Student: What surface does this minibinder cover on its target, gamma-aminobutyric acid receptor-associated protein-like 2?

The target sequence is: MKFKFKEEHTFEHRKLESGKIRTKYPERIPVIVERDPKSHIISIDKRKFLVPNDISVAQFMWIIRKRIQLPSEKAIFLFVGKVLPQSSASMGQIYEEHGDEDGFLYIAYSGENTFGENVVTHQL

The 66-residue starting binder is: QPPMENGFERLDWLQIQLILVMEKEMGKVDFKKLDEVYDLFMEKYGRNGTAEENEKRMIELIKERQ

Here is the predicted structure of the unmutated complex.
């Protein structure tokens, strides 16, 4: 997935921005949240978040659900790279393992759990 | 309300507070119960109150839904 935030901002500017905010708020994670463009799920109105280290992935999913006002019967999936992170992991742990070289954590959300399947099925 | 910094959105402080309060009161965070209590809290109080007042209100609502 290609993040619009990376297309709109140079690596140097992203690295500088994340470094500044991490120095000022060391217990928080700079996170970019964008909709997977292949998904039909509701689009989020903002994409750049400052997230406490100690909340879990599951708690963060709840926050995102409420922000986009997703109906209770609709699924949401959060992807970090090509993987669904463990829901019990803290956002600090996810940042440590999957943080980008520019100092942001990039999260895609989708209404479909098809990430790995799309890579395999396109060859047919 | 905490100020925005360099265009960063802070997460909804009431959501963060409710998560922390529920974890303290129940030892766990239940997504379904978070959703119910948050909606009731917003209906009843909106965004009115100090952090201390809102903590007590959240505890009360959590206990009512046990």
């Amino acid at each position: 997935m290609k993040f619009k935030f990376k297309e709109e901002h140079t690596f140097e500017h992203r690295k500088l921005e994340s470094g500044k905010i991490r120095t000022k708020y060391p217990e928080r994670i700079p996170v970019i949240v964008e909709r997977d463009p292949k998904s039909h799920i509701i689009s989020i109105d903002k994409r750049k978040f400052l997230v406490p280290n100690d909340i879990s992935v599951a708690q963060f999913m709840w926050i995102i659900r409420k922000r986009i006002q997703l109906p209770s019967e609709k699924a949401i999936f959060l992807f970090v790279g090509k993987v669904l992170p463990q829901s019990s992991a803290s956002m600090g742990q996810i940042y440590e393992e999957h943080g980008d070289e520019d100092g942001f954590l990039y999260i895609a959300y989708s209404g479909e759990n098809t990430f790995g399947e799309n890579v395999v099925t396109h060859q047919l | 309300q905490p100020p925005m910094e360099n265009g960063f959105e802070r997460l909804d402080w009431l959501q963060i507070q409710l998560i922390l309060v529920m974890e303290k009161e129940m030892g766990k965070v239940d997504f379904k119960k978070l959703d119910e209590v948050y909606d009731l809290f917003m209906e009843k109080y909106g965004r009115n109150g100090t952090a201390e007042e809102n903590e007590k209100r959240m505890i009360e609502l959590i206990k009512e839904r046990q």

Tutor: It lies across several strands, the neighboring loops and a helix of the target. Hydrophobic target residues such as Phe49, Leu50, Trp62 and Ile63 sit among charged ones, including Arg28, Asp45, Lys46, Lys66 and Arg67. All the structures and binding effects we discuss are computed, not measured. Each candidate is built on the best design so far, called the reference, and compared with it.

Student: What does E9Q do in the binder's first helix?

Tutor: Predicted binding is essentially unchanged. Binder Glu9 forms salt bridges with target Lys46 and Arg67. Glutamine gives these up, but hydrogen-bonds to Arg67 and keeps the backbone hydrogen bonds with target Lys48 and Leu50, which may compensate. The starting design remains the reference.

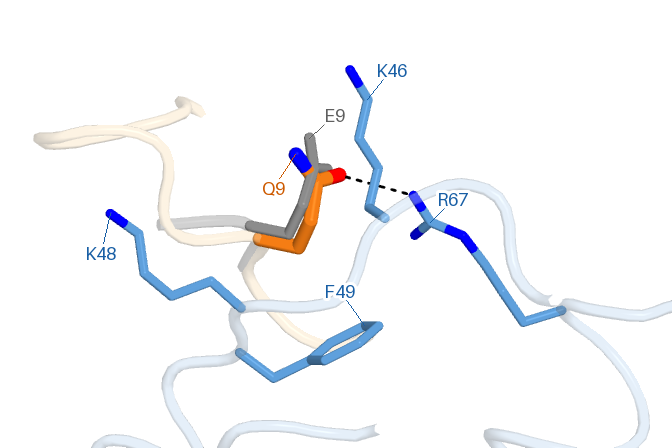
E9Q with target Lys46, Lys48, Phe49 and Arg67, showing the old side chain in gray, the new one in orange and target residues in blue. The close-ups each come from a single predicted structure, whose polar contacts are dashed; the discussion ignores those that don't recur across predictions.

Student: And E5W, in the loop before that helix?

Tutor: It is predicted to be neutral, so it is not kept. Binder Glu5 makes a salt bridge with target Lys24, whereas tryptophan rests against target Ile21 and Tyr25. A charge pair seems to be traded for hydrophobic contact of similar value.

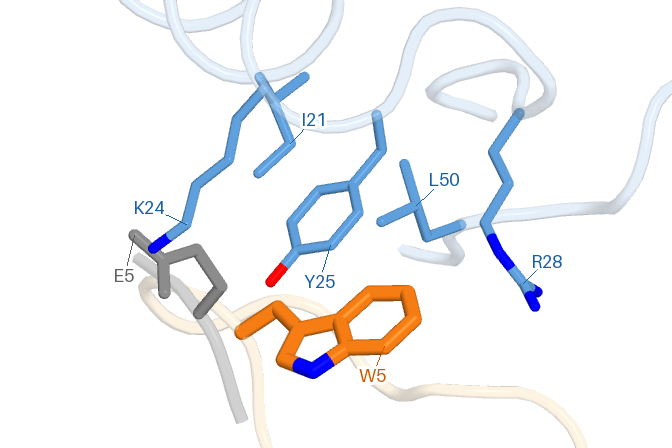
E5W with target Ile21, Lys24, Tyr25, Arg28 and Leu50.

Student: How does D35Y fare in the second helix?

Tutor: Predicted affinity stays about level, and the reference stands. The salt bridge from binder Asp35 to target Lys66 disappears, and tyrosine only grazes target Arg67. The binder shifts, gaining contacts with target Tyr25 and Arg28 while losing others with Lys46, Lys48 and Val51, so the changes may cancel.

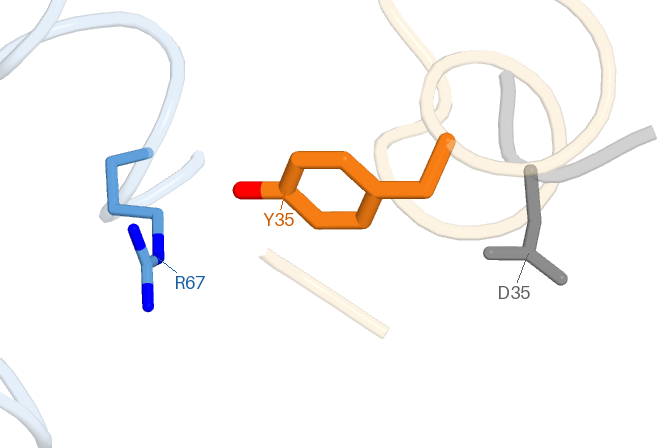
D35Y near target Arg67, with the old binder laid onto the new pose.

Student: What about tyrosine in the loop, E5Y?

Tutor: This mutation is predicted to be neutral too. Tyrosine swaps the salt bridge to target Lys24 for contact with target Tyr25 and Leu50. Neither aromatic residue appears to offer more than the charged one, so binder Glu5 stays.

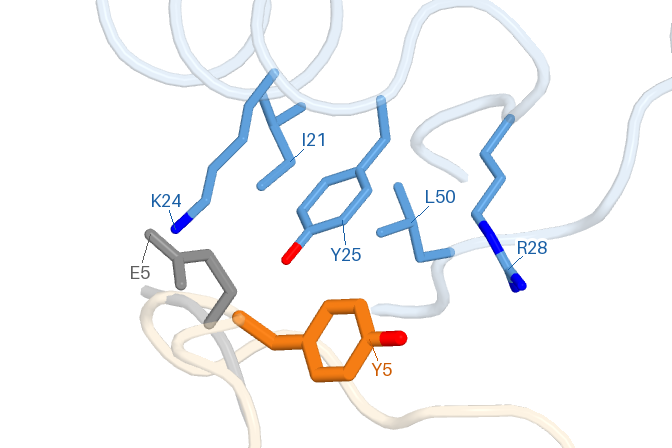
E5Y among target Ile21, Lys24, Tyr25, Arg28 and Leu50.

Student: What happens with E9I?

Tutor: This candidate is expected to be a weaker binder and is set aside. It cannot be placed reliably on the target, so its contacts are unknown. Since glutamine is tolerated, lost charge alone is an unlikely cause. Branched, nonpolar isoleucine may simply be a poor partner for target Lys46 and Arg67.

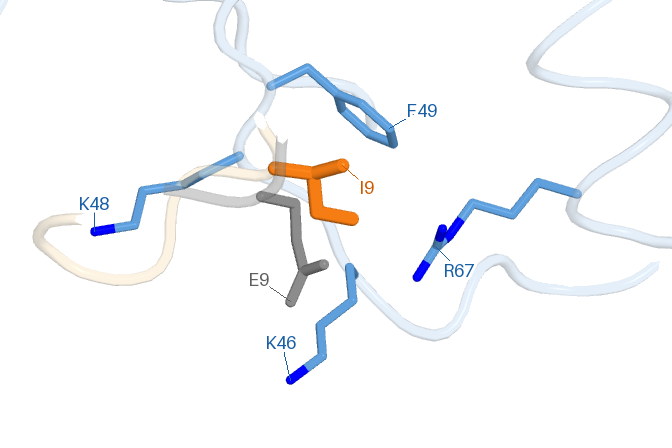
E9I with target Lys46, Lys48, Phe49 and Arg67.

Student: And D12T, further along the first helix?

Tutor: Predicted binding is improved, making this the new reference. Binder Asp12 has no consistent partner, while threonine sits against target Phe49, where its methyl group plausibly suits the ring better than a carboxylate does. Binder Gln15 also gains a hydrogen bond to the backbone of target Ile63, although binder Glu9 loses its backbone bond to target Leu50.

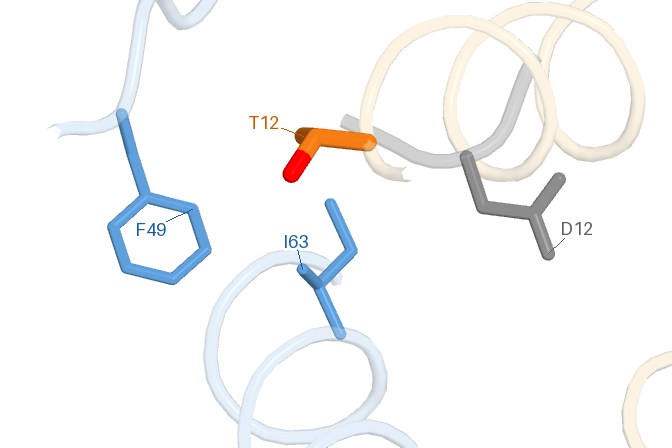
D12T beside target Phe49 and Ile63.

Student: What comes of combining F8E and D35W, one in each helix?

Tutor: Predicted affinity decreases, and neither is kept. Binder Phe8 nestles among target Ile21, Pro30, Lys48, Phe49 and Leu50. In a shifted pose, glutamate instead pairs with target Arg67 but lies near the like charge of target Asp45. Tryptophan at binder position 35 lies against target Trp62, Arg65, Lys66 and Gln69, without aspartate's salt bridge. Either mutation could be responsible.

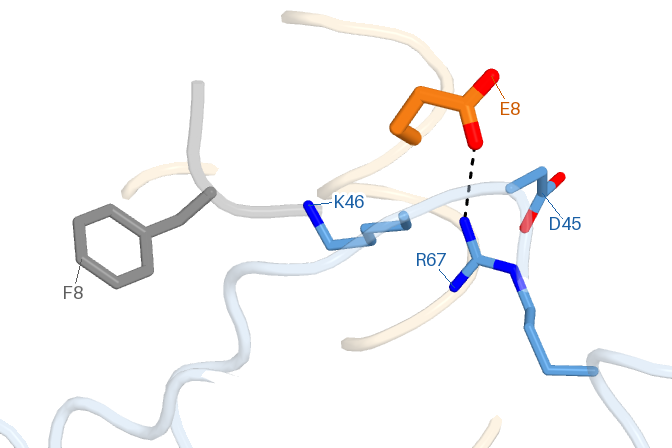
F8E with target Asp45, Lys46 and Arg67, the old binder overlaid on the new pose.

Student: How about D35Q on its own?

Tutor: It is predicted to diminish binding sharply, so Asp35 stays. In the reference, this binder aspartate hydrogen-bonds to target Trp62 and forms a salt bridge with target Lys66. Glutamine yields no trustworthy bound arrangement. Losing the charge may matter, but tyrosine is tolerated in the starting design, so the cost probably depends on the replacement and the surrounding sequence.

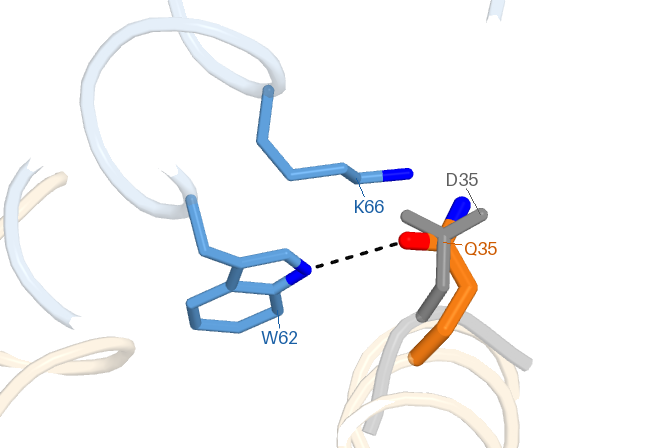
D35Q with target Trp62 and Lys66.

Student: What does W13Y do in the first helix?

Tutor: It is predicted to boost binding and joins the reference. Binder Trp13 touches target Tyr25, Arg28 and Leu50, while tyrosine keeps only Leu50. Nearby, binder Ile16 gains contact with target Val51. The smaller ring may let the helix settle differently, but the contacts do not clearly explain the gain.

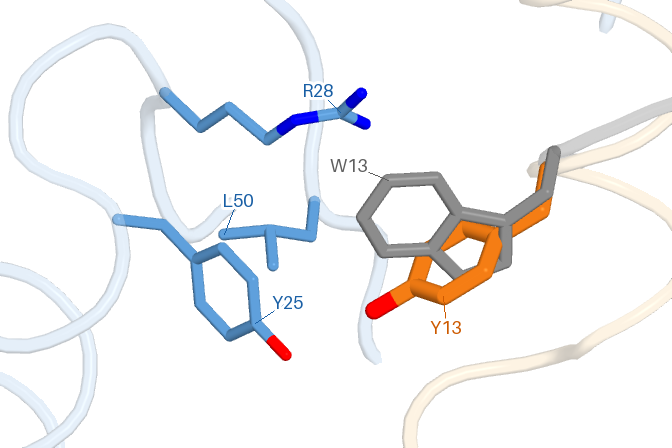
W13Y with target Tyr25, Arg28 and Leu50.

Student: And Y38M in the second helix?

Tutor: Predicted binding is greatly reduced, and the mutation is dropped. Binder Tyr38 leans on target Trp62 and Lys66, whereas the methionine candidate has no dependable placement. A flat, rigid ring probably supports those side chains in a way that flexible methionine cannot.

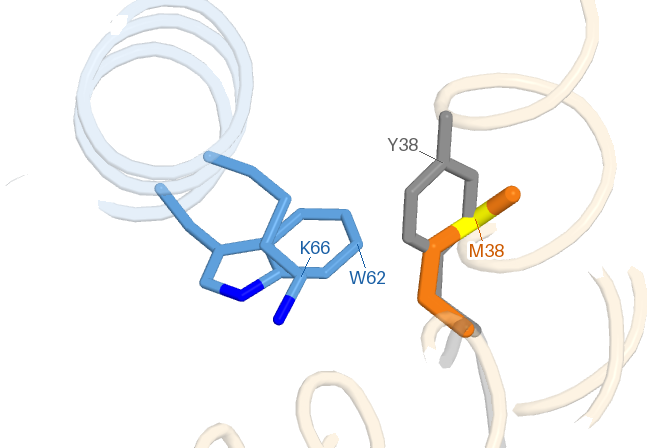
Y38M alongside target Trp62 and Lys66.

Student: What about L34Y, a turn earlier?

Tutor: That is predicted to be deleterious, so Leu34 remains. This binder leucine contacts target Trp62, but tyrosine meets target Lys66 instead. The pose moves, and despite some new contacts, binder Thr12 leaves target Phe49 and binder Gln15 loses its hydrogen bond to target Ile63. The larger side chain may not fit leucine's space.

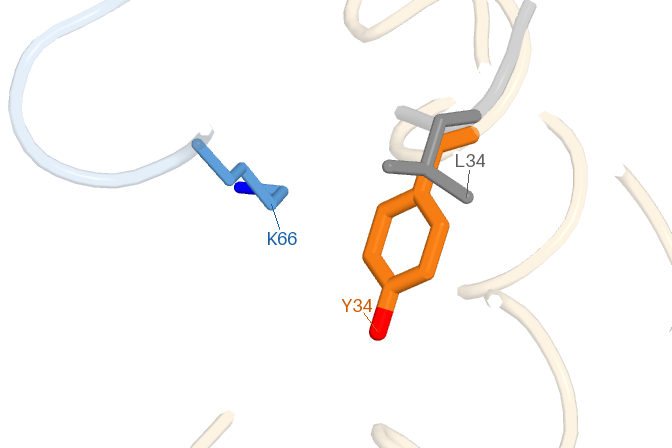
L34Y near target Lys66, with the old binder superimposed on the new pose.

Student: How do F8K and E23K fare together in the first helix?

Tutor: Predicted affinity increases, and both are carried forward. Binder Lys8 gives up phenylalanine's hydrophobic contacts, lies against target Asp45 and makes a backbone hydrogen bond to target Arg67. Binder Glu23 only brushes target Gln59, while Lys23 hydrogen-bonds to the backbone of target Asp54. Binder Glu9 also switches its salt bridge from target Arg67 to Lys46, and binder Thr12 gains a hydrogen bond to that arginine. Positive charges near target aspartates plausibly help, but neither mutation can be credited alone.

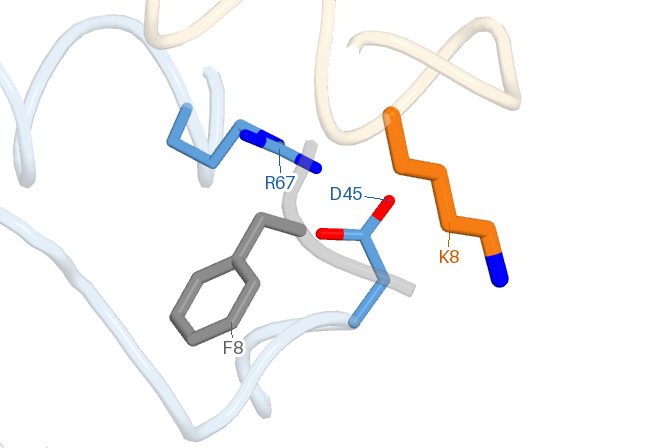
F8K with target Asp45 and Arg67, the old binder laid onto the new pose.

Student: What happens with V29L, in the loop between the helices?

Tutor: The candidate is expected to be a weaker binder, so the reference holds. Binder Val29 makes only glancing contact with target Gln59, and leucine touches it more fully. That added contact does not account for the decline.

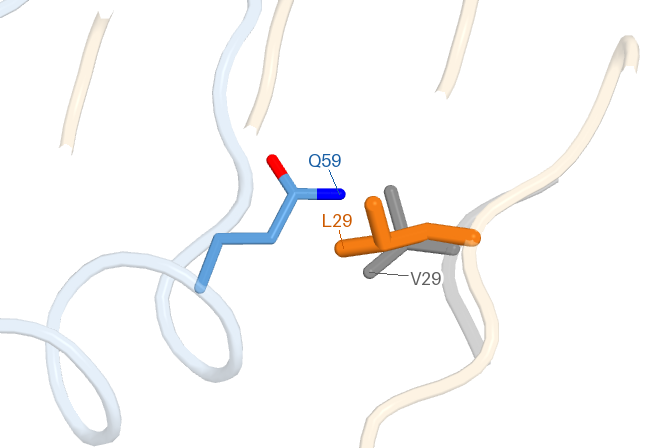
V29L next to target Gln59.

Student: And Y13E?

Tutor: This mutation is predicted to be beneficial and is kept. In the current reference, binder Tyr13 no longer has a stable target contact. Glutamate forms a salt bridge with target Arg28, so a complementary charge seems more useful here than an unengaged ring.

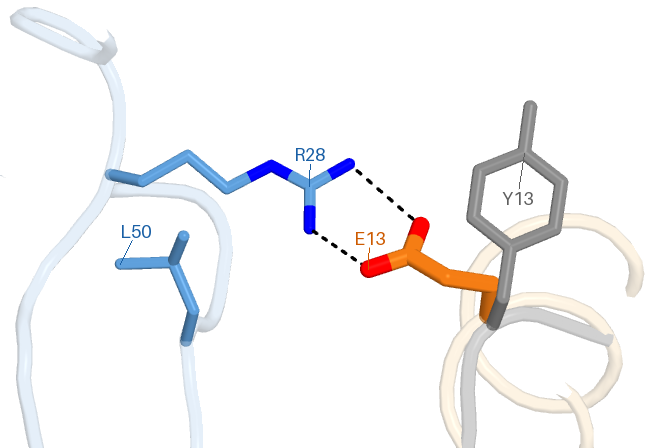
Y13E with target Arg28 and Leu50.

Student: What does I19K do in the same helix?

Tutor: Predicted affinity decreases steeply, and Ile19 stays. This binder isoleucine fits against target Gln59, Trp62 and Ile63. With lysine, the binder's position is uncertain. A likely reason is the cost of burying a charge against a largely hydrophobic patch.

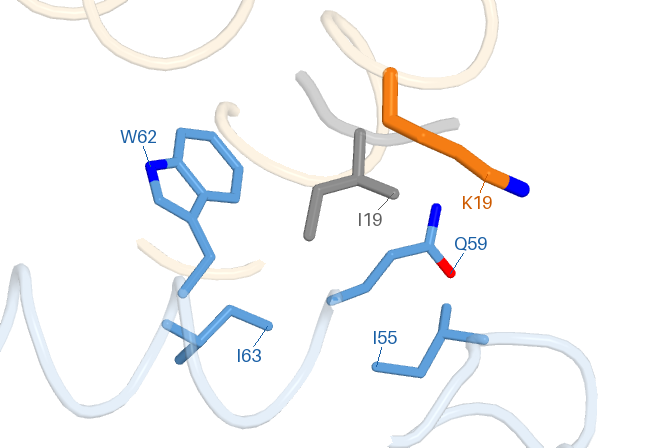
I19K among target Ile55, Gln59, Trp62 and Ile63.

Student: How about Q15L in the first helix with L40E in the second?

Tutor: This candidate is expected to be a stronger binder and becomes the reference. Binder Gln15 touches target Trp62 and Ile63 and hydrogen-bonds to the latter's backbone. Leucine loses that bond but extends the packing to target Lys66 and Arg67. Binder position 40 has no lasting target contact either way. Elsewhere, binder Lys8 gains a salt bridge with target Asp45, while binder Asp39 loses one with target Lys66. Broader nonpolar packing is a plausible explanation, though no candidate separates the two mutations.

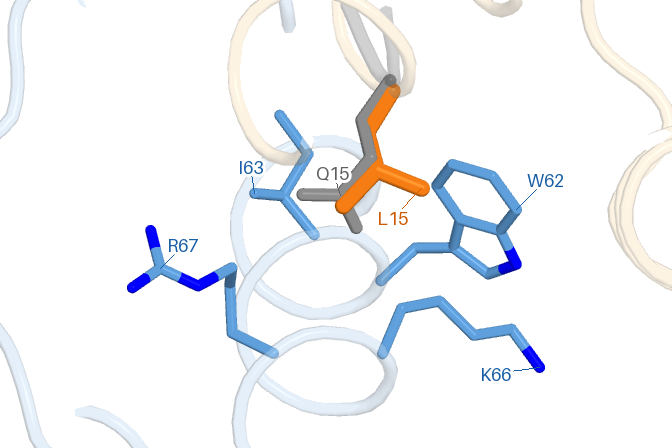
Q15L with target Trp62, Ile63, Lys66 and Arg67.

Student: Which design ranks highest overall?

Tutor: That last reference, which carries F8K, D12T, W13E (by way of tyrosine), Q15L, E23K and L40E. Its predicted binding is greatly improved over the start, and its interface is modeled with confidence.

Its sequence is: QPPMENGKERLTELLIQLILVMKKEMGKVDFKKLDEVYDEFMEKYGRNGTAEENEKRMIELIKERQ

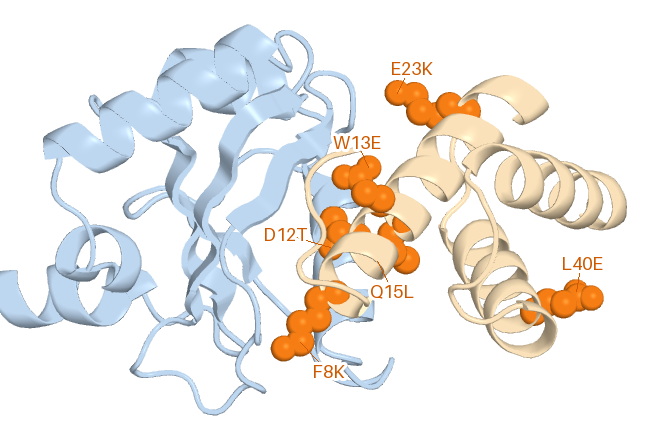
The whole final complex, with the target pale blue, the binder pale orange and side chains that differ from the start as orange spheres.

Student: So what does this target want from a binder?

Tutor: The predictions favor a hydrophobic core around target Trp62 and Ile63, supplied by aliphatic Leu15, Ile19 and Leu34 and aromatic Phe31 and Tyr38 on the binder. Beside it, they favor a small, uncharged threonine at binder position 12 against target Phe49.

Around that core, they favor matched polar partners: binder Glu13 with target Arg28, binder Asp35 with target Trp62 and Lys66, and a long polar side chain at binder position 9 near target Lys46. Binder lysines at 8 and 23, near target Asp45 and Asp54, are supported only as a pair, as are Leu15 and Glu40.

On the binder, the predictions argue most strongly against lysine at 19, glutamine at 35 and methionine at 38. They also disfavor isoleucine at 9, leucine at 29, tyrosine at 34, and Glu8 combined with Trp35, while aromatic residues at 5 bring no predicted advantage.